Mutational analysis of a minibinder against an Actinomyces DUF3848 protein

The helical site on this DUF3848 domain-containing protein from Actinomyces posed a mixed chemical problem. Hydrophobic side chains lay among acidic and basic ones, so a binder had to cover nonpolar surface while accommodating charges of both signs. The structures and outcomes reported here came from a structural model and are plausible predictions that no experiment has checked.

Target sequence: MMKARLIKLHETLFAEMAKTLTPEEIGRLGEEDARGLVARVYSELELRVGKRLCAALSDAEIEEFGDIIDDPESGEIASAVWLEAHCPNYREIVDNTMAEVIEETVEVIAALLRVGVTAAGAPEAVSES

Starting design: MKEIFEELTDKEKKLVRRLAERMMEILYELLDEIKESGDPEAFEFFKEVFEIYEKFYEEIYGR

Predicted starting complex, target first:
């Protein structure tokens, strides 16, 4: 279910950050910035999954699925049943896309946090306090 | 993110926008579940995450 993946996503993101960054580097990422990263991952995941789903479906299927998700009474079960019939690899698309977005996000934030520490021109100024 | 959306065809944009609206509904349902679980720290964390997500949503889709 998508909700379960979304709840677990931030744990996976932070676990991957811990593999790449030190606790001090992660600590420079304030709580607001950490929340922003999770929100960005949600946004990027949704957009890429949507694009990949469109690539996997025919034009007629795109129209039909759109009608299903527009119906407020359809719910997640109707969408999931439809996807199993028309895009059986949808779960792989979501899982692979999630891994890609998380990896890219960690690479970007690692570069930014490391540059911010070194590019400030104040070597170890943070460590002296 | 906006660049990826802008490169889509009109048909693709229509579906992706609809999926994003559905995602918004799912995220608010999730937030309600977290609130009812009695974990105020998790509730405040995800509440702020979802508020930021709404800003990205408006930036990407709400033109």
């Amino acid at each position: 279910m998508m909700k379960a993946r979304l709840i677990k996503l931030h744990e996976t993101l932070f676990a991957e950050m811990a593999k790449t960054l030190t606790p001090e580097e992660i600590g420079r990422l304030g709580e607001e910035d950490a929340r922003g990263l999770v929100a960005r991952v949600y946004s990027e995941l949704e957009l890429r999954v949507g694009k990949r789903l469109c690539a996997a479906l025919s034009d007629a299927e795109i129209e039909e699925f759109g009608d299903i998700i527009d119906d407020p009474e359809s719910g997640e079960i109707a969408s999931a049943v439809w996807l199993e019939a028309h895009c059986p690899n949808y779960r792989e698309i979501v899982d692979n896309t999630m891994a890609e977005v998380i990896e890219e996000t960690v690479e970007v934030i690692a570069a930014l946090l490391r540059v911010g520490v070194t590019a400030a021109g104040a070597p170890e100024a943070v460590s002296e306090s | 993110m906006k660049e990826i959306f802008e490169e889509l065809t009109d048909k693709e944009k229509k579906l992706v926008r609809r999926l994003a609206e559905r995602m918004m509904e799912i995220l608010y349902e999730l937030l309600d579940e977290i609130k009812e679980s009695g974990d105020p720290e998790a509730f405040e964390f995800f509440k702020e995450v979802f508020e930021i997500y709404e800003k990205f949503y408006e930036e990407i889709y709400g033109r």

The 63-residue minibinder met the target with three helices. Helix 1 lay against target L47, helix 2 ran from target D59 and I62 to K3 and I7, and helix 3 covered the stretch from target R35 to S43. Each trial was compared with the template, the best design up to that point. Mutations always refer to the binder.

The first trial, F5L/F45L/E48L, ranked much lower, and the model could not place the binder reliably. In the template, F5 touched target L47, F45 lay against target H10, F14 and R35, and E48 formed a salt bridge with R35. Two rings and a charge were removed together, so their separate costs remained unknown.

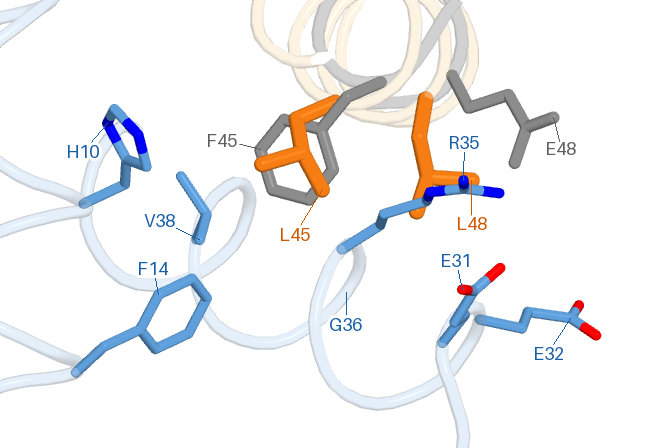
F45L/E48L overlaid on the template pose near target H10, F14 and R35, with old side chains in gray, new ones in orange and target residues in blue. Throughout, dashed lines are the polar contacts of just the one model drawn; only those that persist from model to model count as bonds in the text.

With E12P/A20G/F46L, predicted binding was greatly reduced. In helix 2, P12 still touched target C54 and G20 kept the backbone hydrogen bond to target E46, but L46 in helix 3 left target H10 and only grazed Y42. Proline and glycine both tend to destabilize helices, which may have added to that loss.

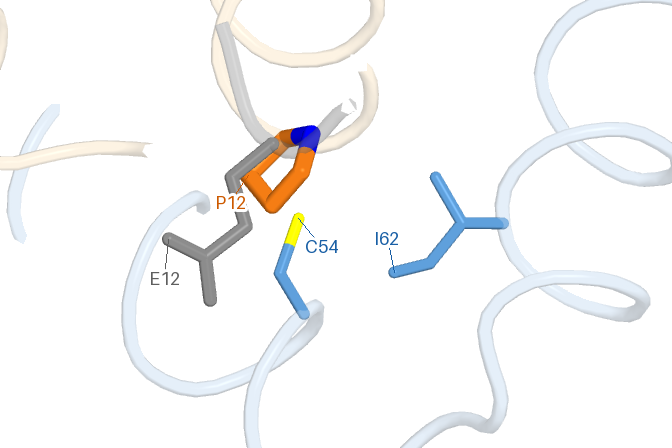
E12P beside target C54 and I62.

E48D left predicted binding essentially unchanged and was not adopted. The shorter acid in helix 3 retained both the packing and the salt bridge with target R35, suggesting that either length could serve.

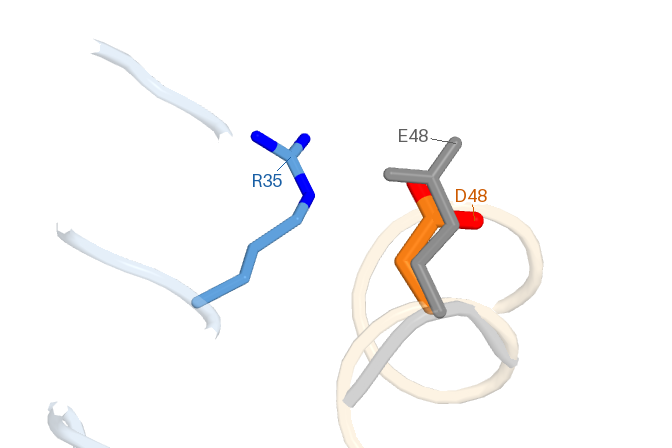
E48D beside target R35.

E12R came out behind in the prediction. The arginine kept the contact with target C54, reached I62 and formed a salt bridge with D59. However, binder K11 stopped packing against D59, and binder F5 and L8 lost target L47 and K51. The local gain may have come at the expense of the binder's N-terminal contacts.

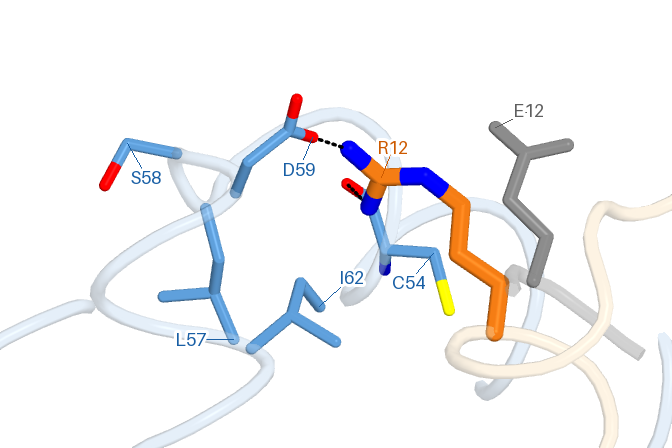
E12R near target C54, D59 and I62.

For L15A/A20K/L30I, all in helix 2, predicted affinity was far lower, and no dependable binding geometry emerged. L15 had covered target C54, I62 and F65, the backbone of A20 had bonded to target E46, and L30 had touched target I7. Alanine could have left a hydrophobic gap, and lysine could have crowded a close approach.

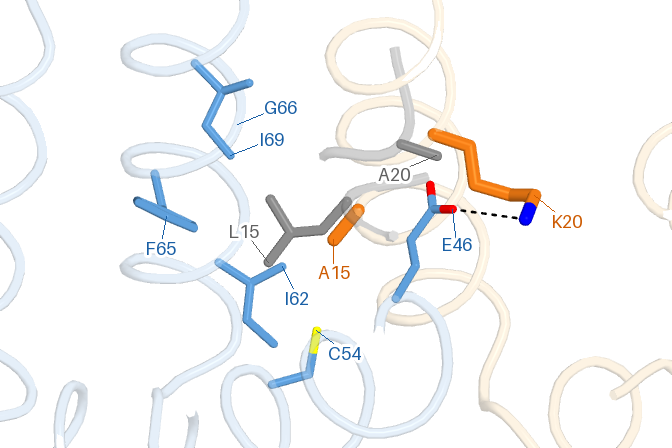
L15A/A20K near target E46, C54, I62 and F65.

I26D/F46Q/Y53F ranked lower. Position 26 exchanged its packing on target K3 for M2 and brought a negative charge near target E76, a probable repulsion. Q46 gave up target H10 for a hydrogen bond to Y42, while F53 retained the tyrosine's contacts with target Y42 and S43.

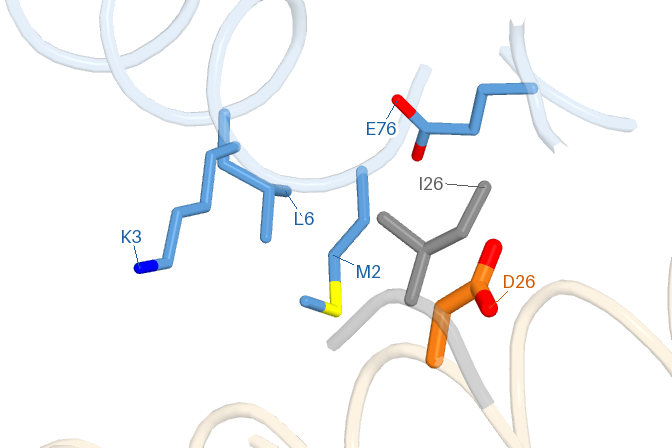
I26D near target M2, K3 and E76.

Y53F alone greatly reduced predicted binding. The ring in helix 3 still rested on target Y42 and S43, so the contacts did not explain the drop, although the only chemical change was removal of the hydroxyl. The preceding combination had suffered less, suggesting that the effects were not additive.

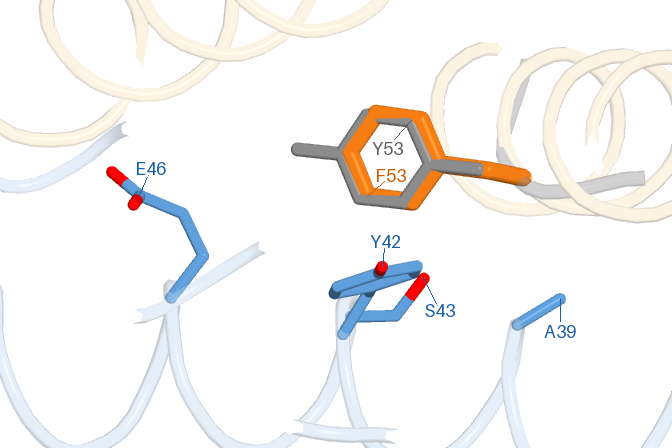
Y53F beside target Y42 and S43.

With I4M/K11I/F45E, predicted affinity was higher, and this variant became the template. In helix 1, the flexible M4 extended its reach from target L47 to R48 and K51. I11 still lay against target D59 and I62, without the lysine's salt bridge. E45 lost the contact with target F14 but gained a hydrogen bond to H10 and a salt bridge with R35. An acid plausibly suited those polar neighbors, though no mutation could be credited individually.

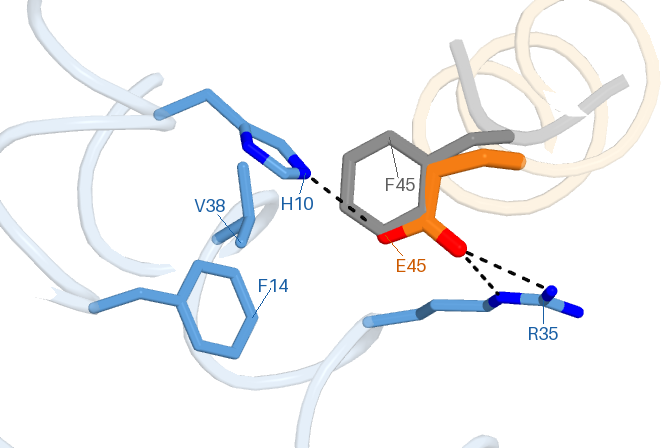
F45E near target H10, F14 and R35.

M23F improved predicted binding and was also carried forward. In the template, this helix 2 methionine touched target L6 and E46. Phenylalanine kept both and added target Y42, probably because its broad ring filled the space beside the tyrosine more completely.

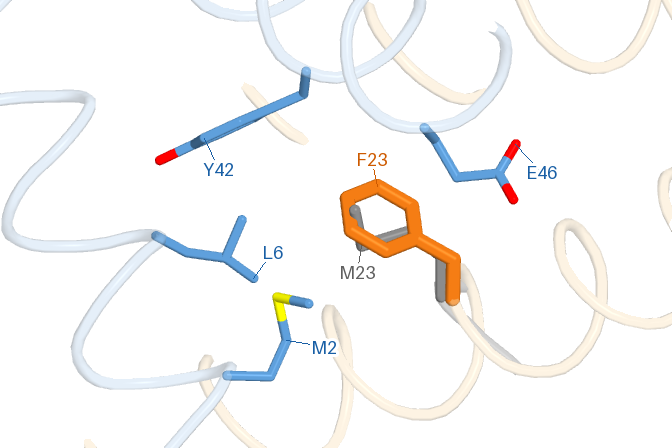
M23F among target L6, Y42 and E46.

R18Q fell far behind in the prediction, leaving the binder's position uncertain. From helix 2, R18 had lain against target I69 and D70, hydrogen-bonded to the I69 backbone and formed a salt bridge with D70. Shorter and neutral, glutamine presumably could not replace this combination of reach and charge.

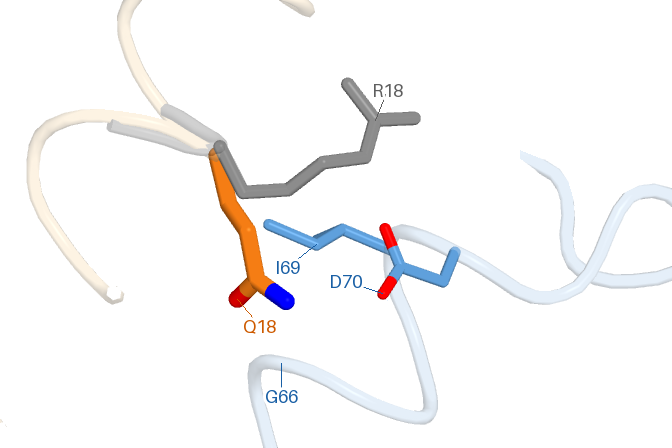
R18Q overlaid on the template pose near target I69 and D70.

I11L/R18E/Y61R likewise ranked much lower and yielded no trustworthy complex. I11 had touched target D59 and I62, while Y61 in helix 3 had bonded to target E46 and rested on L47. An acid at position 18 would be expected to repel target D70, consistent with the previous trial, but the other mutations may also have contributed.

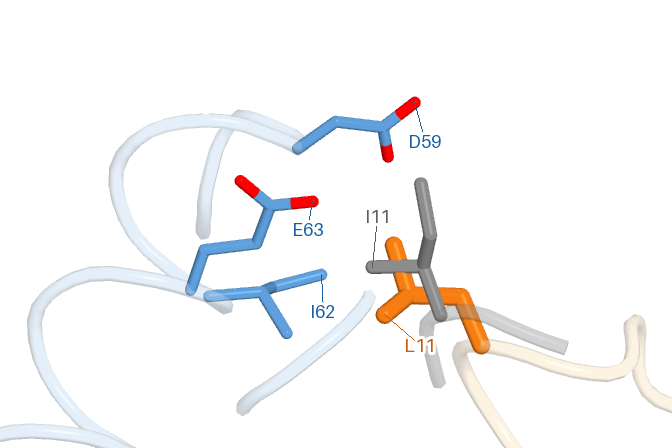
I11L overlaid on the template pose near target D59 and I62.

Predicted affinity was much lower for M1L/V16I/V49H. The N-terminal L1 kept target E44 and L47 but lost S43, and I16 remained against target G50. V49 in helix 3 had fitted among target R35, V38, A39 and Y42, whereas histidine touched only R35. A larger, polar ring probably suited this pocket poorly, although it was not tested alone.

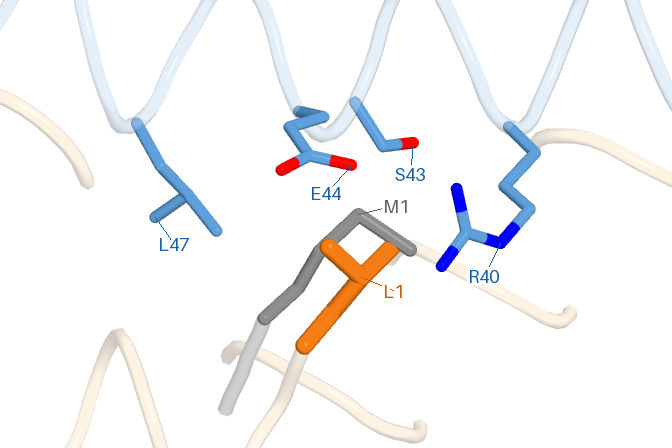
M1L near target S43, E44 and L47.

L30I on its own reduced predicted binding. Leucine had contacted target K3, L6 and I7, and isoleucine lost L6. Binder E33 also stopped packing on K3, E45 lost its hydrogen bond to target H10, and F46 lost I7. Branching nearer the backbone apparently altered the fit across this end of the site.

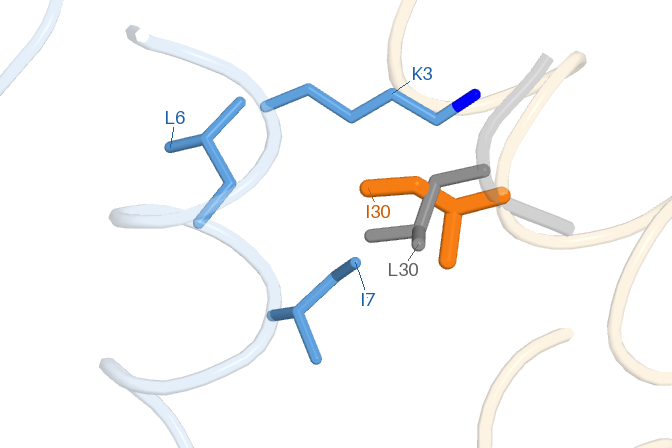
L30I beside target K3, L6 and I7.

R22P/E33S/I34V came out far behind in the prediction, without a credible docked arrangement. R22 and E33 had formed salt bridges with target E76 and K3, respectively, while I34 had made no persistent target contact. Neither bridge could survive these substitutions, and proline may also have distorted helix 2.

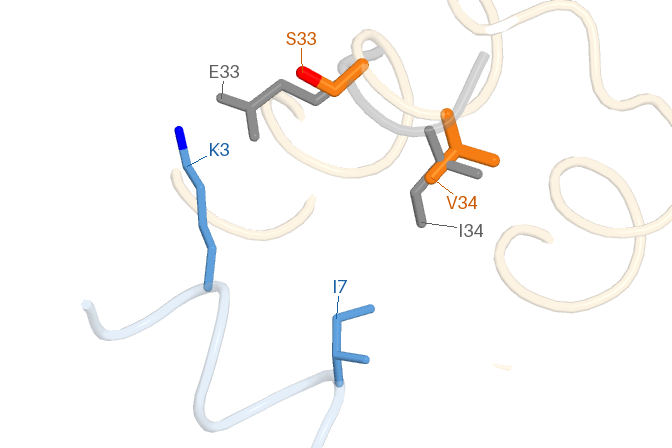
E33S/I34V overlaid on the template pose near target K3 and I7.

For E3T/R22Q/Y61R, predicted binding was greatly reduced. Position 3 had no lasting target contact before or after. Q22 merely brushed target E76 and S79 in place of the salt bridge, and R61 gave up target E46 and L47. The binder shifted and its M1 lost target S43, E44 and L47, perhaps because two anchoring interactions had gone together.

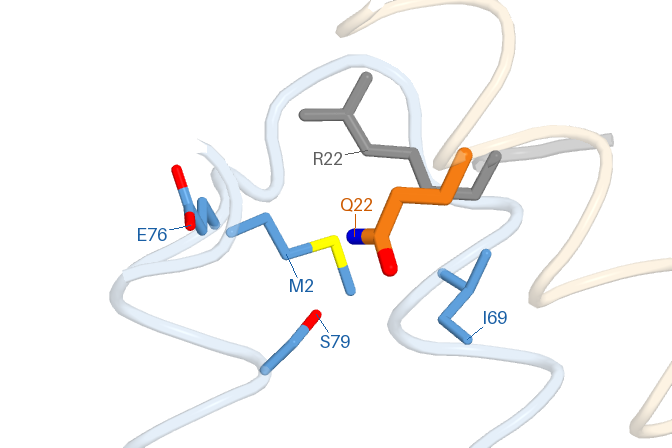
R22Q near target E76 and S79.

L19F/L27I/E59R ranked far lower, and the model settled on no convincing placement. In helix 2, L19 had packed against target I69 and L27 had only skimmed target L6, while E59 in helix 3 had no stable target partner. Crowding by the phenylalanine was one possible cause, but the contacts could not establish it.

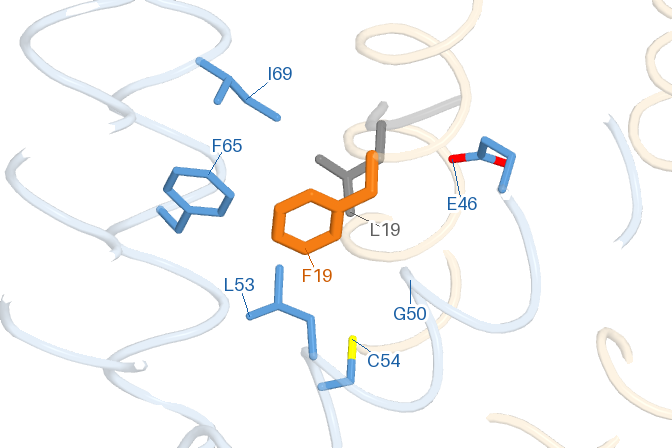
L19F overlaid on the template pose near target F65 and I69.

Y53W lowered predicted affinity. Tryptophan retained target Y42 and S43 and added A39, so the contacts again offered no explanation. Taken with Y53F, the result suggested a preference for the particular shape and hydroxyl of tyrosine.

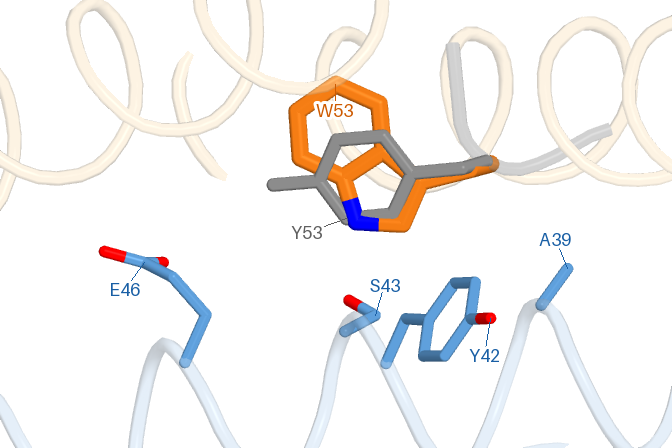
Y53W beside target A39, Y42 and S43.

With Y61F, predicted binding was sharply reduced. Removing the hydroxyl eliminated the hydrogen bond to target E46, and the ring kept only a marginal contact with L47. The bond probably held the ring in place, in keeping with arginine's failure to maintain either contact.

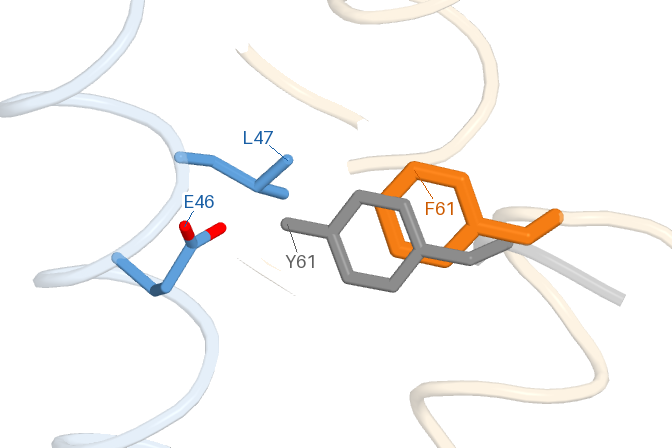
Y61F near target E46 and L47.

The best design overall carried I4M/K11I/M23F/F45E. It ranked much higher than the starting design, and its interface was predicted with confidence.

Final design: MKEMFEELTDIEKKLVRRLAERFMEILYELLDEIKESGDPEAFEEFKEVFEIYEKFYEEIYGR

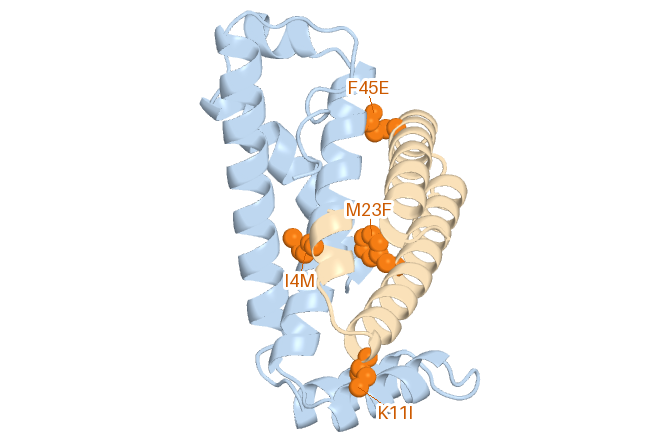
The final complex, with the target in pale blue, the binder in pale orange and side chains that differ from the start as orange spheres.

Against this target, the predictions favored closely fitted hydrophobic side chains combined with specific polar partners. Single mutations supported binder F23 against target L6, Y42 and E46, L30 against target K3, L6 and I7, and R18 against target I69 and D70. They also favored tyrosine at position 53, over target Y42 and S43, and at position 61, bonded to target E46. Position 48 accepted either acid beside target R35. Evidence from combined mutations was less certain, but pointed to methionine at 4, isoleucine at 11, glutamate at 45, leucine at 15, a compact nonpolar residue at 49, and salt bridges from R22 and E33 to target E76 and K3. The predictions argued against removing either tyrosine hydroxyl or the positive charge at 18, and against arginine at 12, isoleucine at 30 or tryptophan at 53. More tentatively, they disfavored proline or glycine within helix 2 and acids near target D70 or E76.